Side-chain replacements in a nanobody directed at a DUF488 family protein

The target is a DUF488 family protein from Roseimicrobium, possibly a single domain of it: MIRTKSAAEKPSKQDGVRLYVTRFWPRGHGRDECDAWLPNLAPSEKLLRAFLSDKITWAAFSKEYKKEMTKGYGDEGEKNTHMRNSGQKHALKLLKLLAKGQTVTLICSCAPDEKHCHRHLLQALLED

The starting nanobody, numbered sequentially like the target, is: EVQLVESGGGLVQAGGSLRLSCVASGINLGDYRTAWYRQPPGNERDWVATIGNNYIPYADSVKGRFTVSRDNAKNTLYLQMNSLEPEDTATYYCWDYLHAIWGQGTLVTVSS

The predicted pose of the binder on its target:
């Protein structure tokens, strides 16, 4: 099962495996608050800056984030000149397998009730 | 080095007002979104408000009472808090979305 949380929310035993999917480590949080930090599943810095400066819409951000996570997915031997983060397709495959056996919680820095956050897009990609 | 320093916290009577400041260095607050969060004693950090270029949402619990603003010339984010209630007692933090950094916080105590 895949769950999402904000780093501002309190850890719970129901979280299972806790994964920070932030581009940068959120200061003020200890590394013991998660089982792993996977910055390659965060949006690229360029994409983050464009969205956070209101230069692109959520729809445009969502489309580009999904490309960053899945471009070249399953296309072995095809060159991917637009890949910004390496290993994303392999990480997605591993997390899908992990989530079959236990709960995996994806944690980002956004507000707990923020709907426009990549943690929800990543959850949808992993549940697809 | 990115730094956020909150100030303006203190003890205030219920129904009172308080203005918090967050001074930034190493970033320009006018370039992208920043926010206020608060952490009540013994509880999780709760989102209060976000300020971007064309986007200033508030949490339902503070709408109509709190106003966020910024002064780009002073590189300072403000939180004007009116009609304070004991439930507003918390340490208040400003937050930089891009670098994922918090300030050290400023304590607000609202007495009945």
């Amino acid at each position: 099962m895949i769950r999402t949380k904000s780093a501002a929310e309190k850890p719970s035993k129901q979280d299972g495996v806790r994964l920070y999917v932030t581009r940068f480590w959120p200061r003020g949080h200890g590394r013991d608050e998660c089982d792993a930090w996977l910055p390659n599943l965060a949006p690229s810095e360029k994409l983050l800056r464009a969205f956070l400066s209101d230069k692109i819409t959520w729809a445009a951000f969502s489309k580009e984030y999904k490309k960053e996570m899945t471009k070249g997915y399953g296309d072995e031997g095809e060159k991917n000149t637009h890949m910004r983060n390496s290993g994303q397709k392999h990480a997605l495959k591993l997390l899908k397998l992990l989530a079959k056996g236990q709960t995996v919680t994806l944690i980002c820095s956004c507000a707990p009730d923020e709907k426009h956050c990549h943690r929800h897009l990543l959850q949808a990609l992993l549940e697809d | 080095e990115v730094q956020l320093v909150e100030s303006g916290g203190g003890l205030v009577q219920a129904g009172g007002s308080l203005r918090l400041s967050c001074v930034a260095s190493g970033i320009n607050l006018g370039d992208y979104r920043t926010a206020w969060y608060r952490q009540p004693p013994g509880n999780e950090r709760d989102w209060v408000a976000t300020i971007g270029n064309n986007y200033i949402p508030y949490a339902d619990s503070v709408k109509g009472r709190f106003t966020v603003s910024r002064d780009n010339a002073k590189n300072t984010l403000y939180l004007q808090m009116n009609s304070l209630e004991p439930e507003d007692t918390a340490t208040y933090y400003c937050w930089d979305y891009l670098h994922a950094i918090w300030g050290q916080g400023t304590l607000v105590t609202v007495s009945s």

All structures described here, and every verdict on whether binding rises, falls or holds, come from computation rather than measurement.

Ala100→Ile, in the binder's CDR3, ranks worse than the starting design. The alanine rests against target Pro26 and shares a backbone hydrogen bond with target Arg27. With isoleucine the complex cannot be modelled reliably, so the contacts offer no explanation.

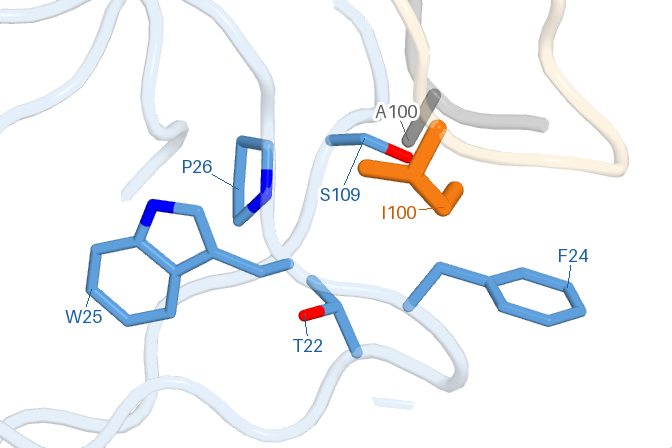
Ala100→Ile near target Phe24, Trp25 and Pro26, with the old side chain in gray, the new one in orange and target residues in blue. In every panel, a dashed line is a polar contact in that particular model; the text counts only contacts that most of the models share.

Ala100→Glu is expected to enhance affinity greatly. The pose shifts, and position 100 leaves target Pro26 and Arg27 to lie along Thr22 and Arg23, its side chain hydrogen bonding to the backbone of Arg23 and Phe24. A carboxylate is a good acceptor for backbone NH groups, and this probably anchors the loop. The backbones of binder Val2 and Leu98 gain hydrogen bonds to target Arg27 and Arg23, respectively, and binder Trp95 reaches target Cys110. Framework residues Tyr37, Glu44 and Trp47 give up contacts with target Ala111 or Lys10. This variant becomes the parent.

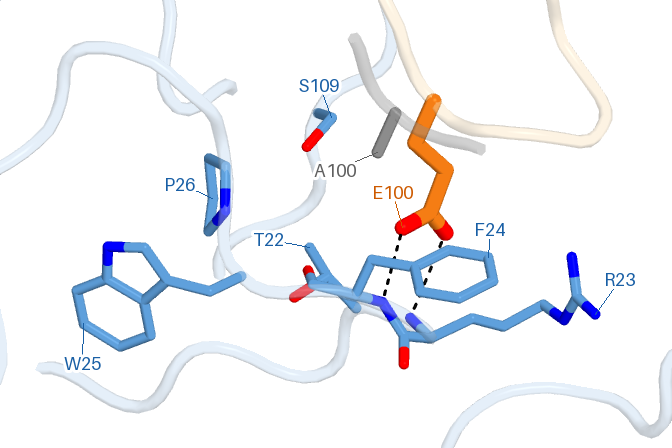
Ala100→Glu beside target Thr22, Arg23, Phe24 and Pro26.

Leu98→Ser, also in CDR3, is predicted to impair binding severely. The leucine nestles against Leu48, Arg49 and Leu52 on a target helix, whereas the serine variant finds no dependable placement. A small polar side chain presumably cannot cover this largely hydrophobic patch.

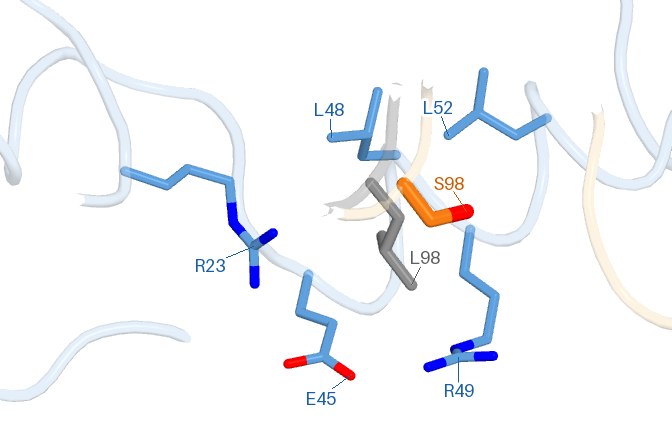
Leu98→Ser, laid onto the parent's pose, with target Leu48, Arg49 and Leu52.

With Leu98→Phe, the modelled interface deteriorates. The ring keeps the leucine's interactions and adds side-chain contact with target Arg23 and Glu45, while binder Tyr32 now touches and hydrogen bonds to target Arg49. These additions do not account for the decline, but they show that a more extensive interface need not rank higher.

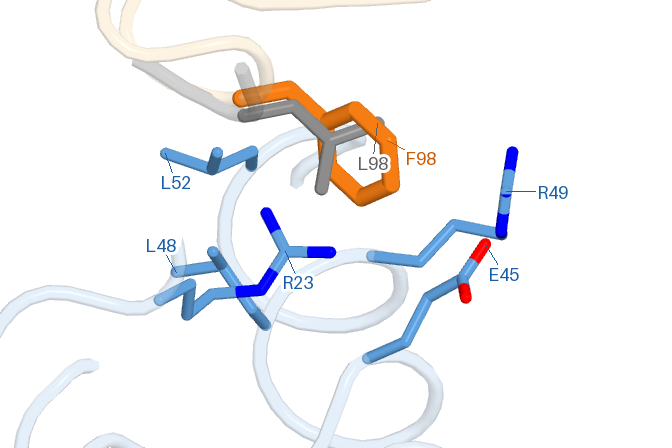
Leu98→Phe among target Arg23, Glu45, Leu48, Arg49 and Leu52.

Tyr32→Arg, in CDR1, ranks far worse than the parent. The tyrosine lies against target Leu52, whereas the arginine brings its positive charge close to target Arg49. Neighboring binder Arg33 also loses its backbone-to-backbone hydrogen bond with target Leu52. Charge repulsion and the loss of nonpolar contact are the likely causes.

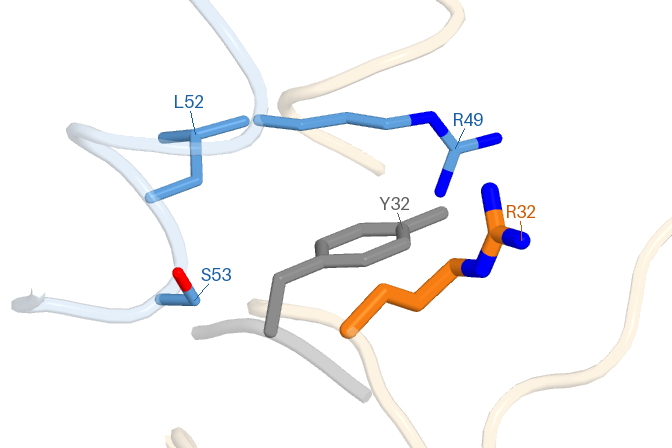
Tyr32→Arg facing target Arg49, Leu52 and Ser53.

Asp31→Glu leaves predicted binding essentially unchanged. This CDR1 aspartate only grazes target Ser53, while the longer glutamate forms a salt bridge with target Arg49. Binder Glu1 also pairs with target Arg27. Such ion pairs may add little when water competes for the charges, and the parent keeps Asp31.

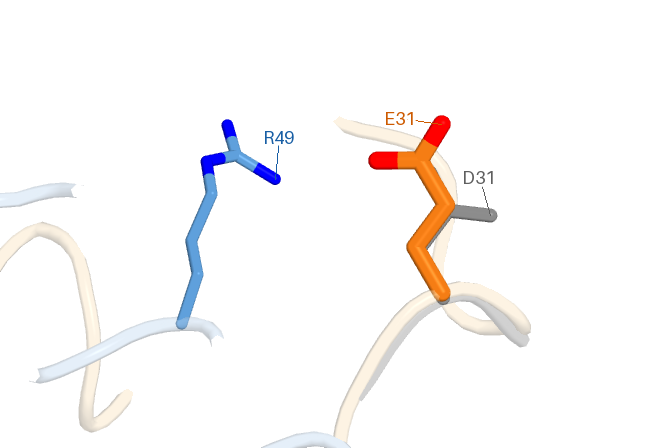
Asp31→Glu next to target Arg49.

Glu100→Ser is expected to reduce affinity sharply. The glutamate is hydrogen bonded to the backbone of target Arg23 and Phe24, but serine yields no credible model of the complex. A short, neutral hydroxyl is probably unable to stand in for that carboxylate.

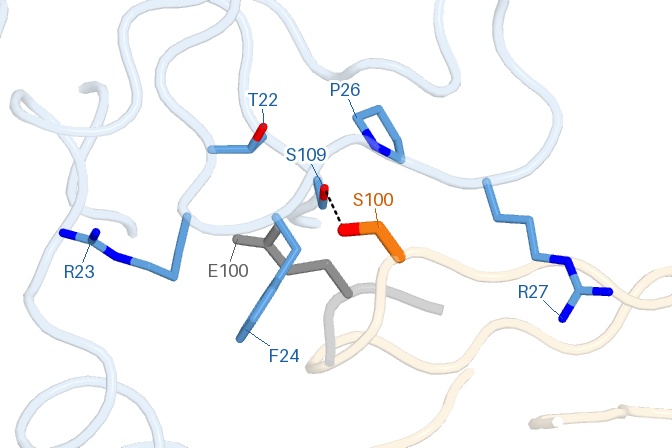
Glu100→Ser near target Thr22, Arg23 and Phe24.

Glu100→Gln is predicted to bind worse than the parent. Glutamine is nearly the same shape as glutamate, yet it loses the contacts with target Thr22, Arg23 and Phe24 and instead bonds through its own backbone to target Ser109. Binder His99 comes to touch target Phe24, and binder Ile101 parts from target Arg27. The site therefore appears to need the negative charge as well as the length.

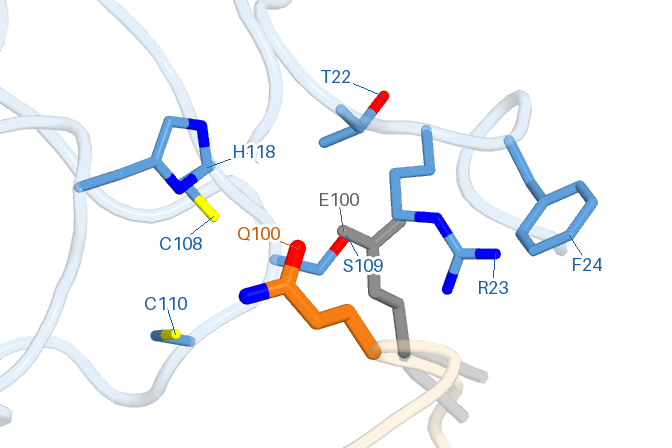
Glu100→Gln with target Thr22, Arg23, Phe24 and Ser109.

Tyr97→Val, in CDR3, ranks much worse. The tyrosine leans on target Leu52, and with valine no binding arrangement is predicted with confidence. The small branched side chain may be a poor substitute for the broad face of the ring.

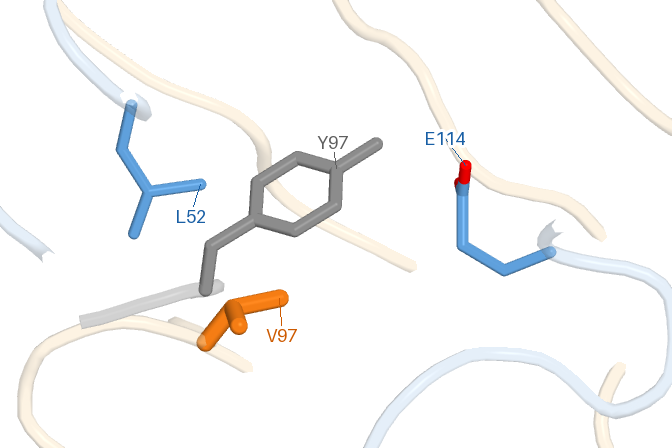
Tyr97→Val near target Leu52 and Glu114.

With Tyr32→Pro, the modelled interface improves. Where tyrosine meets only target Leu52, proline fits against Arg49, Leu52 and Ser53. Binder Asp31 and Glu1 form salt bridges with target Arg49 and Arg27, respectively, although binder Arg33 loses its backbone-to-backbone bond with target Leu52. Similar salt bridges brought no benefit with Asp31→Glu, so the gain may owe more to the fit of the compact, uncharged ring or to a stiffer CDR1. This variant, carrying Pro32 and Glu100, becomes the parent.

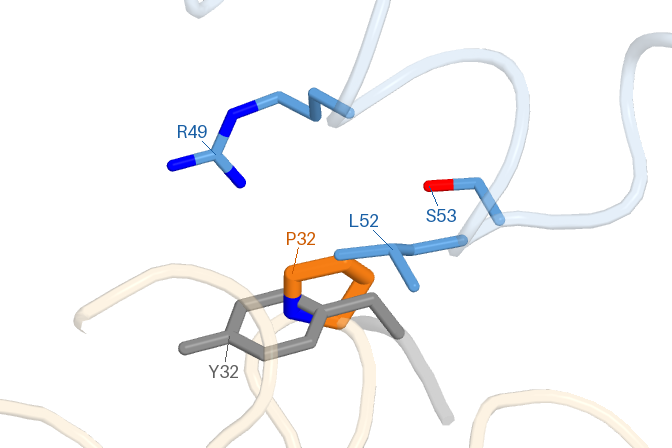
Tyr32→Pro against target Arg49, Leu52 and Ser53.

Asn53→Leu, in CDR2, ranks about level with the new parent. The asparagine makes only glancing contact with target Ser53, and the leucine settles against target Asp54. A hydrocarbon side chain probably has little to gain beside a charged loop residue, and the replacement is not kept.

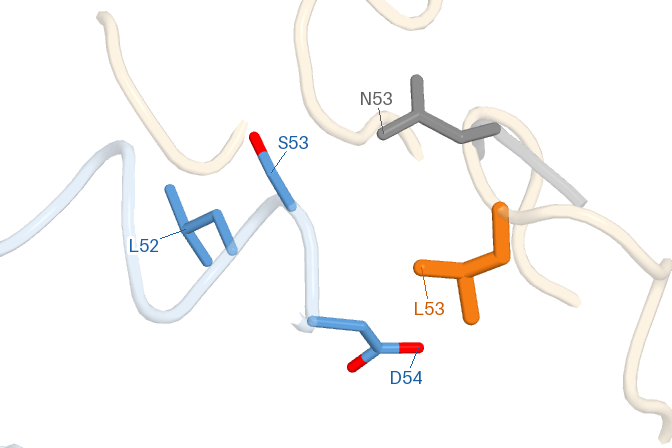
Asn53→Leu beside target Ser53 and Asp54.

Glu100→Ile is predicted to impair binding markedly. Isoleucine touches target Ser109 but abandons Thr22, Arg23 and Phe24. Its side chain cannot accept hydrogen bonds, which fits the view that this site needs a polar anchor rather than hydrophobic bulk.

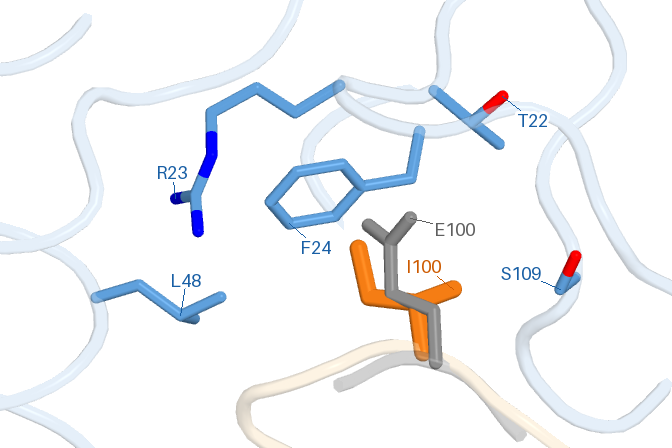
Glu100→Ile with target Thr22, Arg23, Phe24 and Ser109.

Leu98→Phe, now made alongside Pro32, has no clear effect on expected affinity. The ring again adds target Arg23 and Glu45 to the leucine's side-chain contacts, while binder Glu100 slips away from target Thr22. The same replacement ranked worse alongside Tyr32, so its cost seems to depend on the surrounding binder residues. It helps in neither setting, and Leu98 stays.

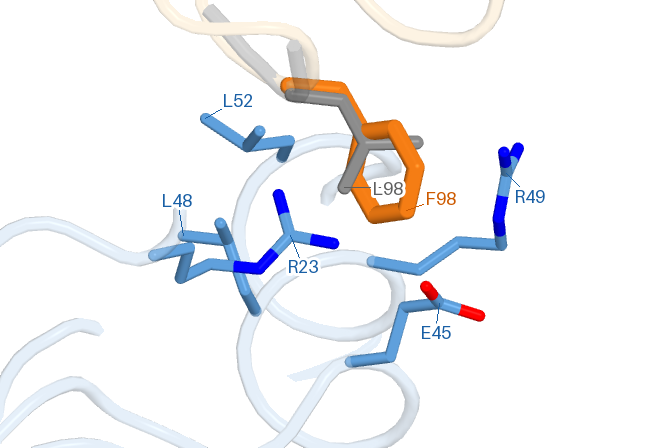
Leu98→Phe among target Arg23, Glu45, Leu48, Arg49 and Leu52.

Tyr97→Leu makes the modelled interface deteriorate substantially. Leucine retains contact with target Leu52 and adds Leu48, while the salt bridge between binder Glu1 and target Arg27 disappears. These modest changes do not explain so large a drop. Together with the valine result, it suggests that hydrophobicity alone cannot replace the tyrosine.

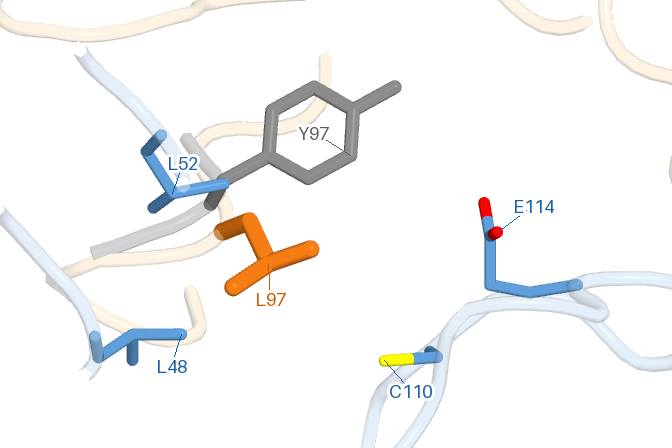
Tyr97→Leu near target Leu48 and Leu52.

Asn53→Thr is predicted to preserve binding at about the parent's level. Threonine turns the asparagine's faint contact into a hydrogen bond with the backbone of target Ser53. Since neither this nor leucine moves the ranking, the position appears peripheral, and Asn53 is retained.

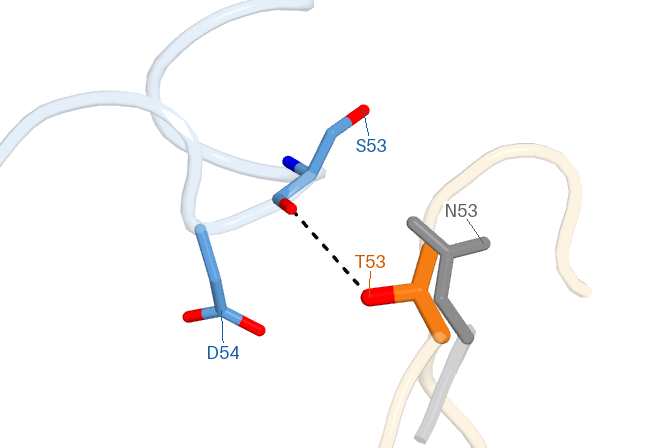
Asn53→Thr beside target Ser53 and Asp54.

Tyr97→Gly is predicted to bind far worse. With the ring gone, the residue scarcely reaches target Leu48 and Leu52. Binder Pro32 also loses contact with target Arg49, and binder Arg33 loses its remaining hydrogen bond to the backbone of target Leu52. The tyrosine may thus help to hold CDR1 against the helix, and glycine may loosen CDR3 as well.

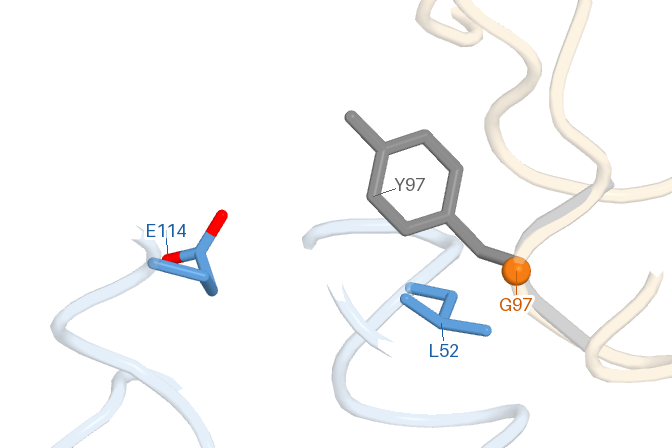
Tyr97→Gly near target Leu52 and Glu114.

Glu100→Asp ranks far below the parent. Aspartate keeps the charge but is one methylene shorter, and the variant has no trustworthy bound structure. Its carboxylate plausibly falls short of the backbone of target Arg23 and Phe24. Taken with the glutamine result, this implies that both charge and reach matter.

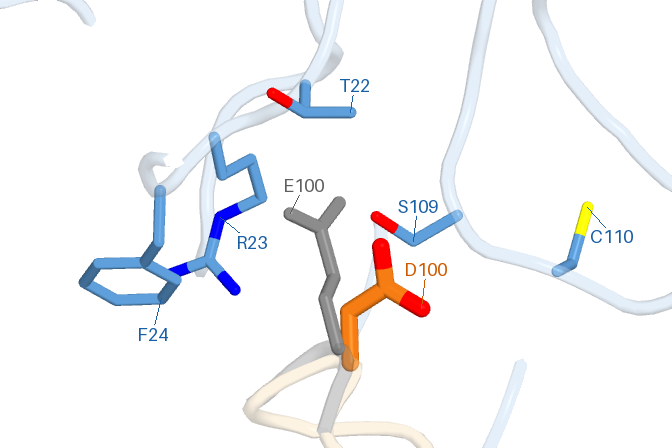
Glu100→Asp, laid onto the parent's pose, with target Thr22, Arg23 and Phe24.

The best design overall carries Tyr32→Pro + Ala100→Glu. It ranks far better than the starting nanobody, and its interface is predicted with moderate confidence.

Its sequence is: EVQLVESGGGLVQAGGSLRLSCVASGINLGDPRTAWYRQPPGNERDWVATIGNNYIPYADSVKGRFTVSRDNAKNTLYLQMNSLEPEDTATYYCWDYLHEIWGQGTLVTVSS

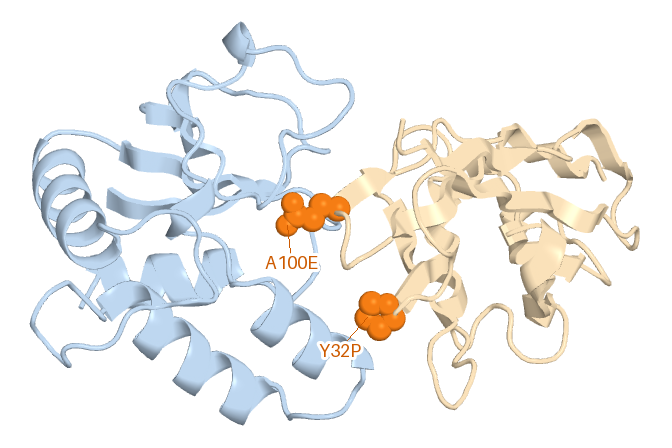
The final complex, with the target in pale blue, the binder in pale orange and the side chains of binder Pro32 and Glu100 as orange spheres.

The predictions favor a binder whose CDR3 engages both the target's Thr22–Phe24 loop and the helical face formed by Leu48, Arg49 and Leu52. Binder position 100 calls for glutamate, which presents a carboxylate to the loop's backbone; every shorter, neutral or hydrophobic alternative tried there ranks worse. Position 98 needs a sizable hydrophobic side chain against the helix, with leucine preferred, serine strongly disfavored and phenylalanine no improvement. Position 97 is best left as tyrosine beside target Leu52, since aliphatic residues and glycine are all predicted to be costly.

In CDR1, the models prefer a compact, uncharged proline at position 32, where a positive charge near target Arg49 should be avoided. Binder positions 31 and 53 tolerate the replacements tried, but their added contacts bring no predicted gain. Binder Arg33 pairs with target Asp54, and binder Trp95 and Trp102 meet the target's Ser109–Ala111 loop, although these residues were never varied and their importance remains untested.